The target is a tautomerase cis-CaaD-like domain-containing protein from Xylariales.

Target sequence: MPLWEIFHTAAAFAAPLSKALLVQNITAYYVNAGLPAFYVNVLFRQMAGEDMWIGGRPAAAFPGADPEPEPLARPFVRLSIQHLAVHQPNETAMVAMCDRIDKWLSPHFEDYDWEYNIEQPPRALWRINGIIPPPSGSEAERKWVEEGRPSKWY

Starting binder sequence: GQRLDLTQEKDGDKYTFRAIVTNEKGEERKYEKKANEEDADDANAKFIKEVKKIMKEVLEEDKRQ

This is the structural model for those sequences.
Amino acid sequence: MPLWEIFHTAAAFAAPLSKALLVQNITAYYVNAGLPAFYVNVLFRQMAGEDMWIGGRPAAAFPGADPEPEPLARPFVRLSIQHLAVHQPNETAMVAMCDRIDKWLSPHFEDYDWEYNIEQPPRALWRINGIIPPPSGSEAERKWVEEGRPSKWY
Amino acid sequence: GQRLDLTQEKDGDKYTFRAIVTNEKGEERKYEKKANEEDADDANAKFIKEVKKIMKEVLEEDKRQ
Repeated sequence: MPLWEIFHTAAAFAAPLSKALLVQNITAYYVNAGLPAFYVNVLFRQMAGEDMWIGGRPAAAFPGADPEPEPLARPFVRLSIQHLAVHQPNETAMVAMCDRIDKWLSPHFEDYDWEYNIEQPPRALWRINGIIPPPSGSEAERKWVEEGRPSKWY
Repeated sequence: GQRLDLTQEKDGDKYTFRAIVTNEKGEERKYEKKANEEDADDANAKFIKEVKKIMKEVLEEDKRQ
């Protein structure tokens, strides 16, 4: 399971289908690595300017705000990412993954400042429909890819 | 409303990135980019930039209609 929680103000992703473009590209990244598409969860969390602060500044103007500090000049997008299905084994691999993600996704963020971090929680604490997800690269995982849904494999 | 369909196919060491952007009238704009595996990440980034441009153009066309 890649879980992507994407926090942003109304100014980000305002153009029609801009969220869909990002979601489809994120999903393609993991599908190319051999994961079932349904592993990819992307949740957008639109934030009022008074609910998101960066460096002590509001992310966007809001009614009744003090004139100082001024809101951010550019829309800011904050992504929290969790990887359960496949963990990178060392810092060299982690850096290489971030370099790839930066390249894969940077076109979506040309008009925004953006920041993300990636956590690798224990795979043992992961269930889908009460089923233990199959080992990475296993025949059962390939069946889940083909069928597009989870199924009991044990 | 507008529709967006992205696909990515790999055949050996070659990738094909395809997009179909469909306007409100159902008219399709298609775009394709091909790359070898070693260039695939860079090609995907350029592909997404072009798709963004096409989406903006289709939106402008729909506003005029």

All structures here are computed, and every verdict on whether a mutation helps, harms or maintains binding is a prediction rather than a measurement.

## Design 1: Lys49 to Leu

Mutating Lys49 to Leu in the binder's helix gave a design superior by the score to the starting sequence. The lysine had rested against the target's Pro107 and formed a salt bridge with its Glu110. Leucine gave up the charge pairing but touched both residues, and the binder's Asp41 gained a hydrogen bond to target Trp104. Nonpolar contact may be worth more here than a salt bridge. This design became the reference, the basis for further mutations and comparisons.

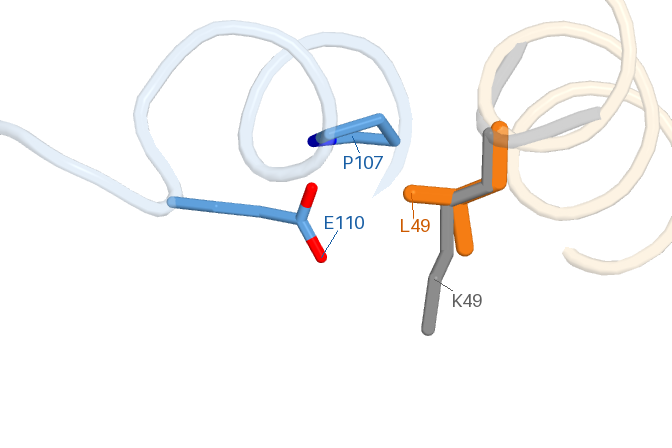
Lys49 to Leu beside Pro107 and Glu110, with the old side chain in gray, the new one in orange and target residues in blue. Only one of the repeated predictions is pictured each time, with dashes for its possible hydrogen bonds; the text goes by what most predictions agree on, which may be fewer bonds.

## Design 2: Gln8 to Met

Gln8 to Met, on the binder's first strand, was superior to the reference. Glutamine had touched the target's Ala28 and hydrogen-bonded to Asn32. Methionine lost that bond but lay against both residues and also reached Trp104, whose broad ring probably suits a flexible, nonpolar partner. Met8 joined Leu49 in the reference.

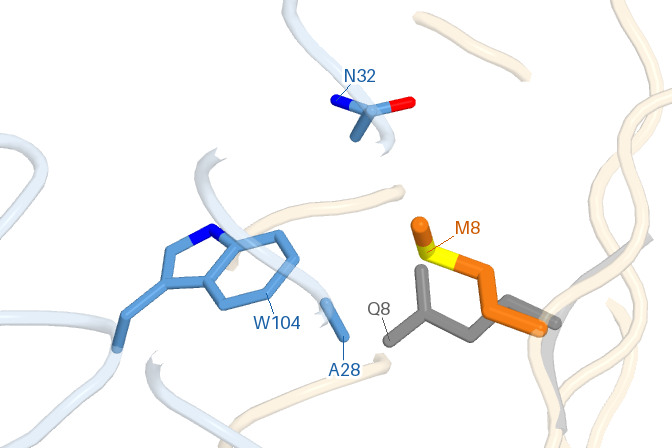
Gln8 to Met with the target's Ala28, Asn32 and Trp104.

## Design 3: Ala40 to Ile

Changing Ala40 to Ile in the helix left the score about level. Alanine had no lasting contact with the target, and isoleucine only grazed Asn32, Arg100 and Trp104, while the binder's Tyr15 stopped leaning on Asn32. The position seems too peripheral for the added bulk to pay. Ala40 stayed.

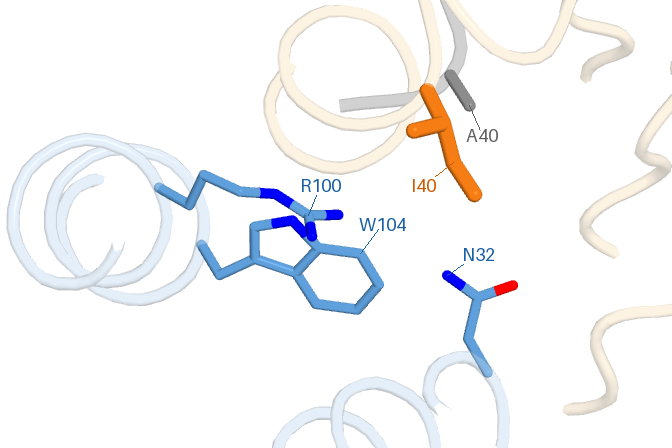
Ala40 to Ile near the target's Asn32, Arg100 and Trp104.

## Design 4: Leu4 to Tyr

With Leu4 mutated to Tyr on the first strand, the design was far inferior by the score. Leucine had nestled against Leu17, Ala20 and Leu21 of the target while its backbone hydrogen-bonded to Gln24. Tyrosine kept only the Leu17 and Ala20 contacts, and others shifted across the interface. The ring was probably too large to let the strand sit close, and the mutation was dropped.

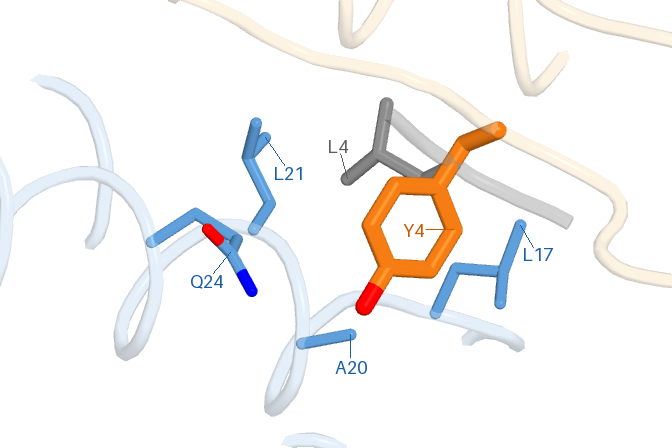
Leu4 to Tyr with the target's Leu17, Ala20, Leu21 and Gln24.

## Design 5: Met55 to Gln

The helix mutation Met55 to Gln proved far inferior. Methionine had covered the target's Leu17 and Leu21, which glutamine merely brushed. The binder's Leu4 also lost Ala20, and its Leu6 lost Leu21. Although similar in length, glutamine ends in a polar amide, a likely mismatch for two leucines. The reference kept Met55.

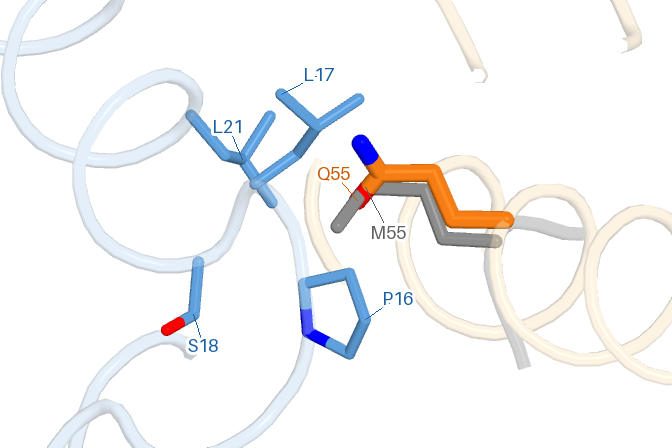
Met55 to Gln near the target's Leu17 and Leu21.

## Design 6: Gln2 to Arg and Leu4 to Lys

Together, Gln2 to Arg and Leu4 to Lys scored as far inferior to the reference. Gln2, in a binder loop, had touched the target's Leu17, whereas arginine found no stable partner. Lys4 still met Ala20 and Leu21 and hydrogen-bonded to Gln24, but it too left Leu17. The binder's Val51 and Lys52 lost Leu21 as well. Charges may be unwelcome on this greasy patch, though the blame cannot be divided between the mutations. Neither was kept.

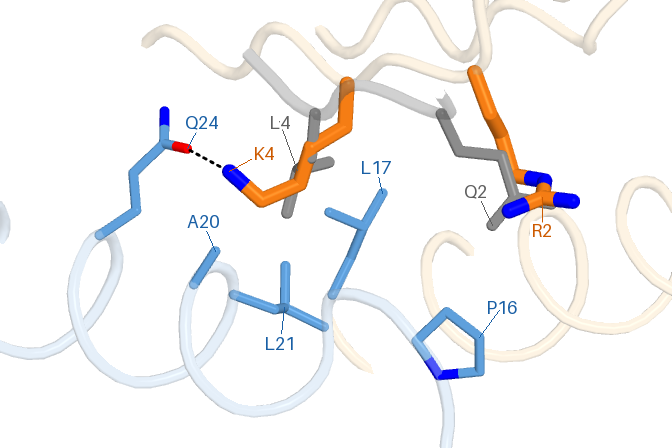
Gln2 to Arg and Leu4 to Lys with the target's Leu17, Ala20, Leu21 and Gln24.

## Design 7: Leu4 to Ile and Leu6 to Tyr

Pairing Leu4 to Ile with Leu6 to Tyr on the first strand produced a superior design. Isoleucine preserved leucine's contacts at position 4. At position 6, leucine had touched the target's Leu21 and Gln24. Tyrosine left Leu21 but stretched along Gln24, Asn25 and Ala28, keeping the backbone bond to Gln24 and adding a hydrogen bond to Asn25. A ring with a polar tip plausibly suits this partly polar stretch of helix, but neither mutation was tested alone. Both entered the reference.

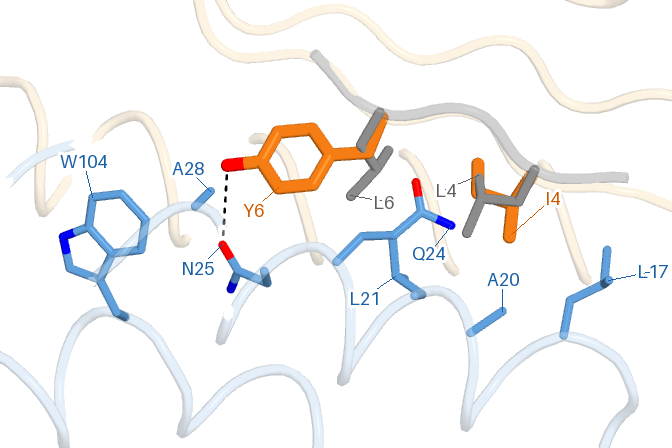
Leu4 to Ile and Leu6 to Tyr with target residues including Leu21, Gln24, Asn25 and Ala28.

## Design 8: Lys52 to Arg

By the score, Lys52 to Arg in the helix was inferior. Lysine had hydrogen-bonded to the backbone of the target's Pro107 and formed a salt bridge with Glu110. Arginine did both and added a bridge to Asp111. However, the binder's Tyr6 traded its Asn25 bond and Ala28 contact for contact with Leu21, which may have outweighed the extra charge pair. Lys52 was retained.

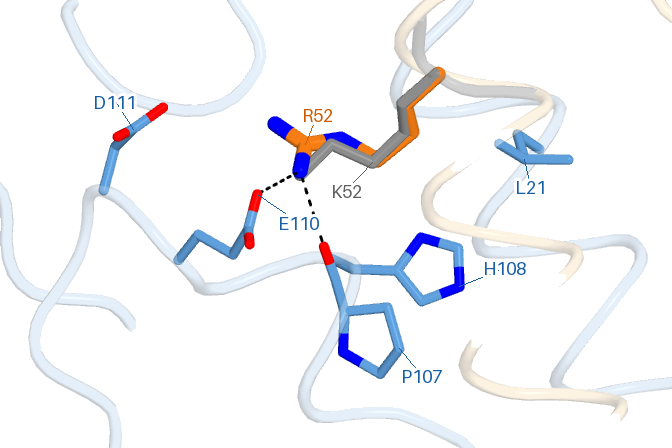
Lys52 to Arg with the target's Pro107, Glu110 and Asp111.

## Design 9: Tyr6 to His

Replacing the strand's Tyr6 with His also gave an inferior score. Histidine held on to the target's Gln24, backbone bond included, but lost Ala28 and all contact with Asn25. The smaller ring apparently lacked tyrosine's reach, so Tyr6 remained.

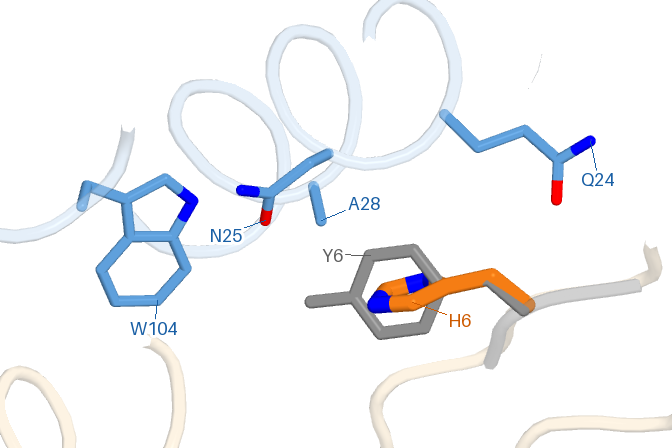
Tyr6 to His beside the target's Gln24, Asn25 and Ala28.

## Design 10: Asn44 to Ser

Asn44 to Ser, in the helix, was roughly equal to the reference. Serine kept asparagine's contact with the target's Trp104 but not its hydrogen bond to Asn25. Meanwhile Tyr15, on the binder's second strand, switched from Asn32 to Arg100 and Trp104. Either the lost bond mattered little or the rearrangement compensated. The reference kept Asn44.

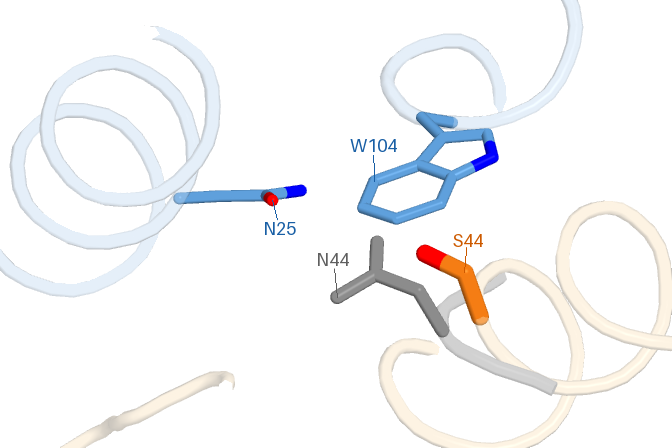
Asn44 to Ser with the target's Asn25 and Trp104.

## Design 11: Leu49 to Val

Shortening Leu49 to Val made little difference to the score. Valine still touched the target's Pro107 but no longer reached Glu110, suggesting that the proline is the more useful partner for this helix position. Leu49 stayed.

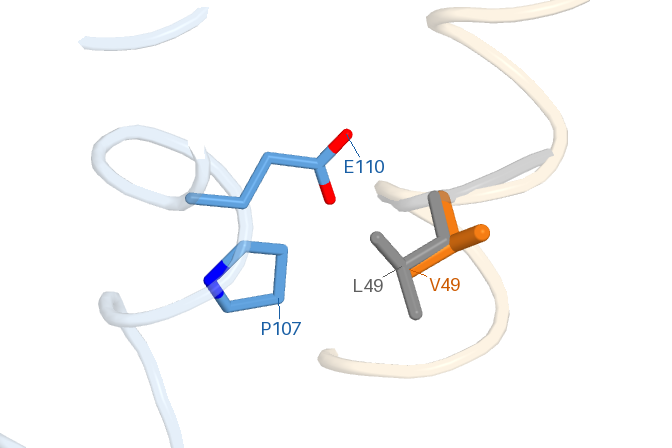
Leu49 to Val beside the target's Pro107 and Glu110.

## Design 12: Ile48 to Phe

The design carrying Ile48 to Phe in the helix was far inferior. Both side chains contacted Leu21, Asn25, Pro107 and His108 of the target, but with phenylalanine the binder's Ile4 lost Ala20, and Tyr6 lost its hydrogen bonds to Gln24 and Asn25. The larger ring may have wedged the strand away from the target. It was not adopted.

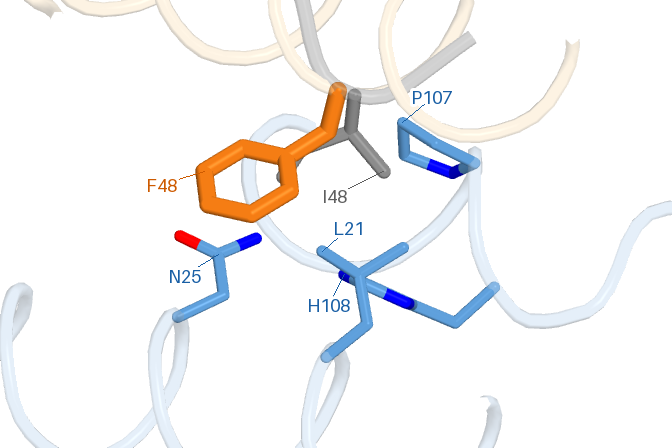
Ile48 to Phe among the target's Leu21, Asn25, Pro107 and His108.

## Design 13: Asp41 to Leu

Mutating the helix's Asp41 to Leu yielded a comparable score. Aspartate had sat against the target's Arg100, Lys103 and Trp104, with a salt bridge to the arginine and a hydrogen bond to the tryptophan. Leucine touched all three without either bond, so nonpolar contact can apparently substitute here. Asp41 was left in place.

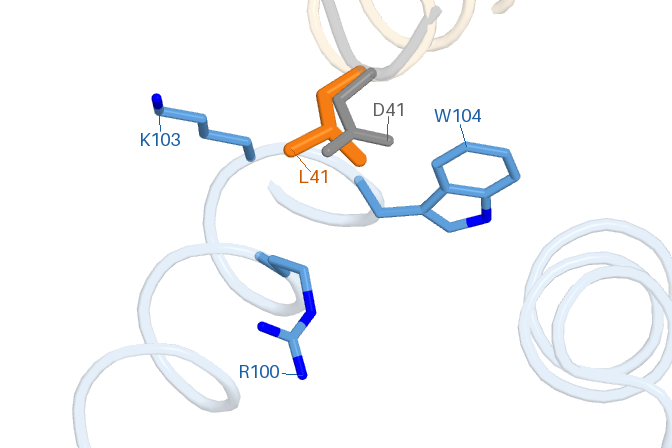
Asp41 to Leu with the target's Arg100, Lys103 and Trp104.

## Design 14: Lys52 to Pro

Lys52 to Pro came out far inferior by the score. Proline touched the target's Leu21 but lost lysine's bonds to the Pro107 backbone and Glu110, and the binder's Tyr6 slipped from Asn25 and Ala28. Lacking a backbone NH, proline may also have strained the binder's helix. The mutation was discarded.

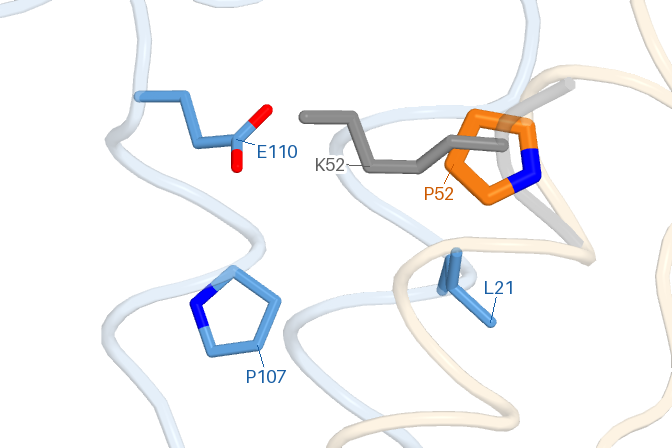
Lys52 to Pro near the target's Leu21, Pro107 and Glu110.

## Design 15: Ile48 to Leu

Swapping Ile48 for Leu was inferior to the reference. Leucine kept the target's Leu21, Asn25 and Pro107 but missed His108, and the binder's Tyr6 again lost its bond to Asn25. Since these side chains are isomers, shape appears to matter here as well as size. Ile48 remained.

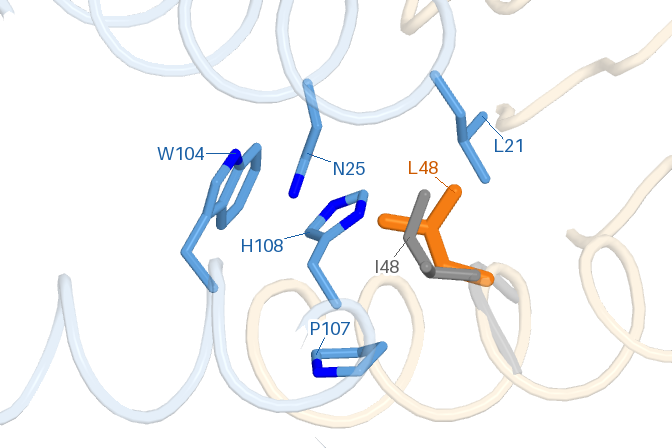
Ile48 to Leu with the target's Leu21, Asn25, Pro107 and His108.

## Design 16: Leu49 to Ile

For Leu49 to Ile, the score was essentially unchanged. Like valine, isoleucine touched the target's Pro107 and gave up Glu110, consistent with a position that accepts several aliphatic shapes. The reference kept Leu49.

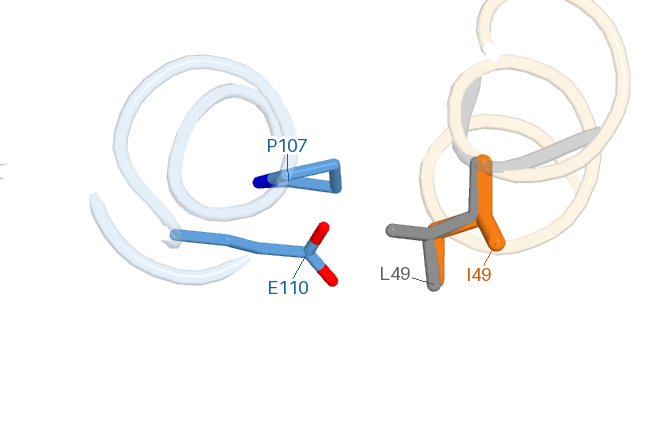
Leu49 to Ile beside the target's Pro107 and Glu110.

## What the target wants

Design 7 was the best overall, far superior by the score to the start and with a confidently predicted interface. It carried Leu4 to Ile, Leu6 to Tyr, Gln8 to Met and Lys49 to Leu.

Final binder sequence: GQRIDYTMEKDGDKYTFRAIVTNEKGEERKYEKKANEEDADDANAKFILEVKKIMKEVLEEDKRQ

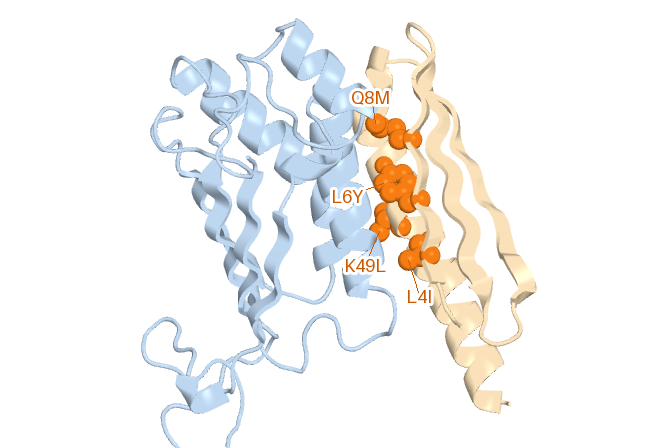
The final complex, with the target in pale blue, the binder in pale orange and side chains that differ from the start as orange spheres.

The predictions favor nonpolar cover for the target's Leu17, Ala20 and Leu21, supplied by Ile or Leu at binder position 4 and Met at 55. Further along the strand, they favor Tyr6 reaching target Asn25 and Met8 reaching Trp104. Every design that lost the bond between Tyr6 and Asn25 was inferior, although that does not prove cause.

On the binder's helix, the predictions prefer Ile48 between the target's Leu21 and His108, Leu, Val or Ile at 49 against Pro107, and Lys52 bonding to the Pro107 backbone and Glu110. Positions 40, 41 and 44 tolerated the substitutions tried. The predictions argue against aromatic rings at 4 or 48, polar or charged replacements facing the target's two leucines, proline at 52, and assuming that another salt bridge will help.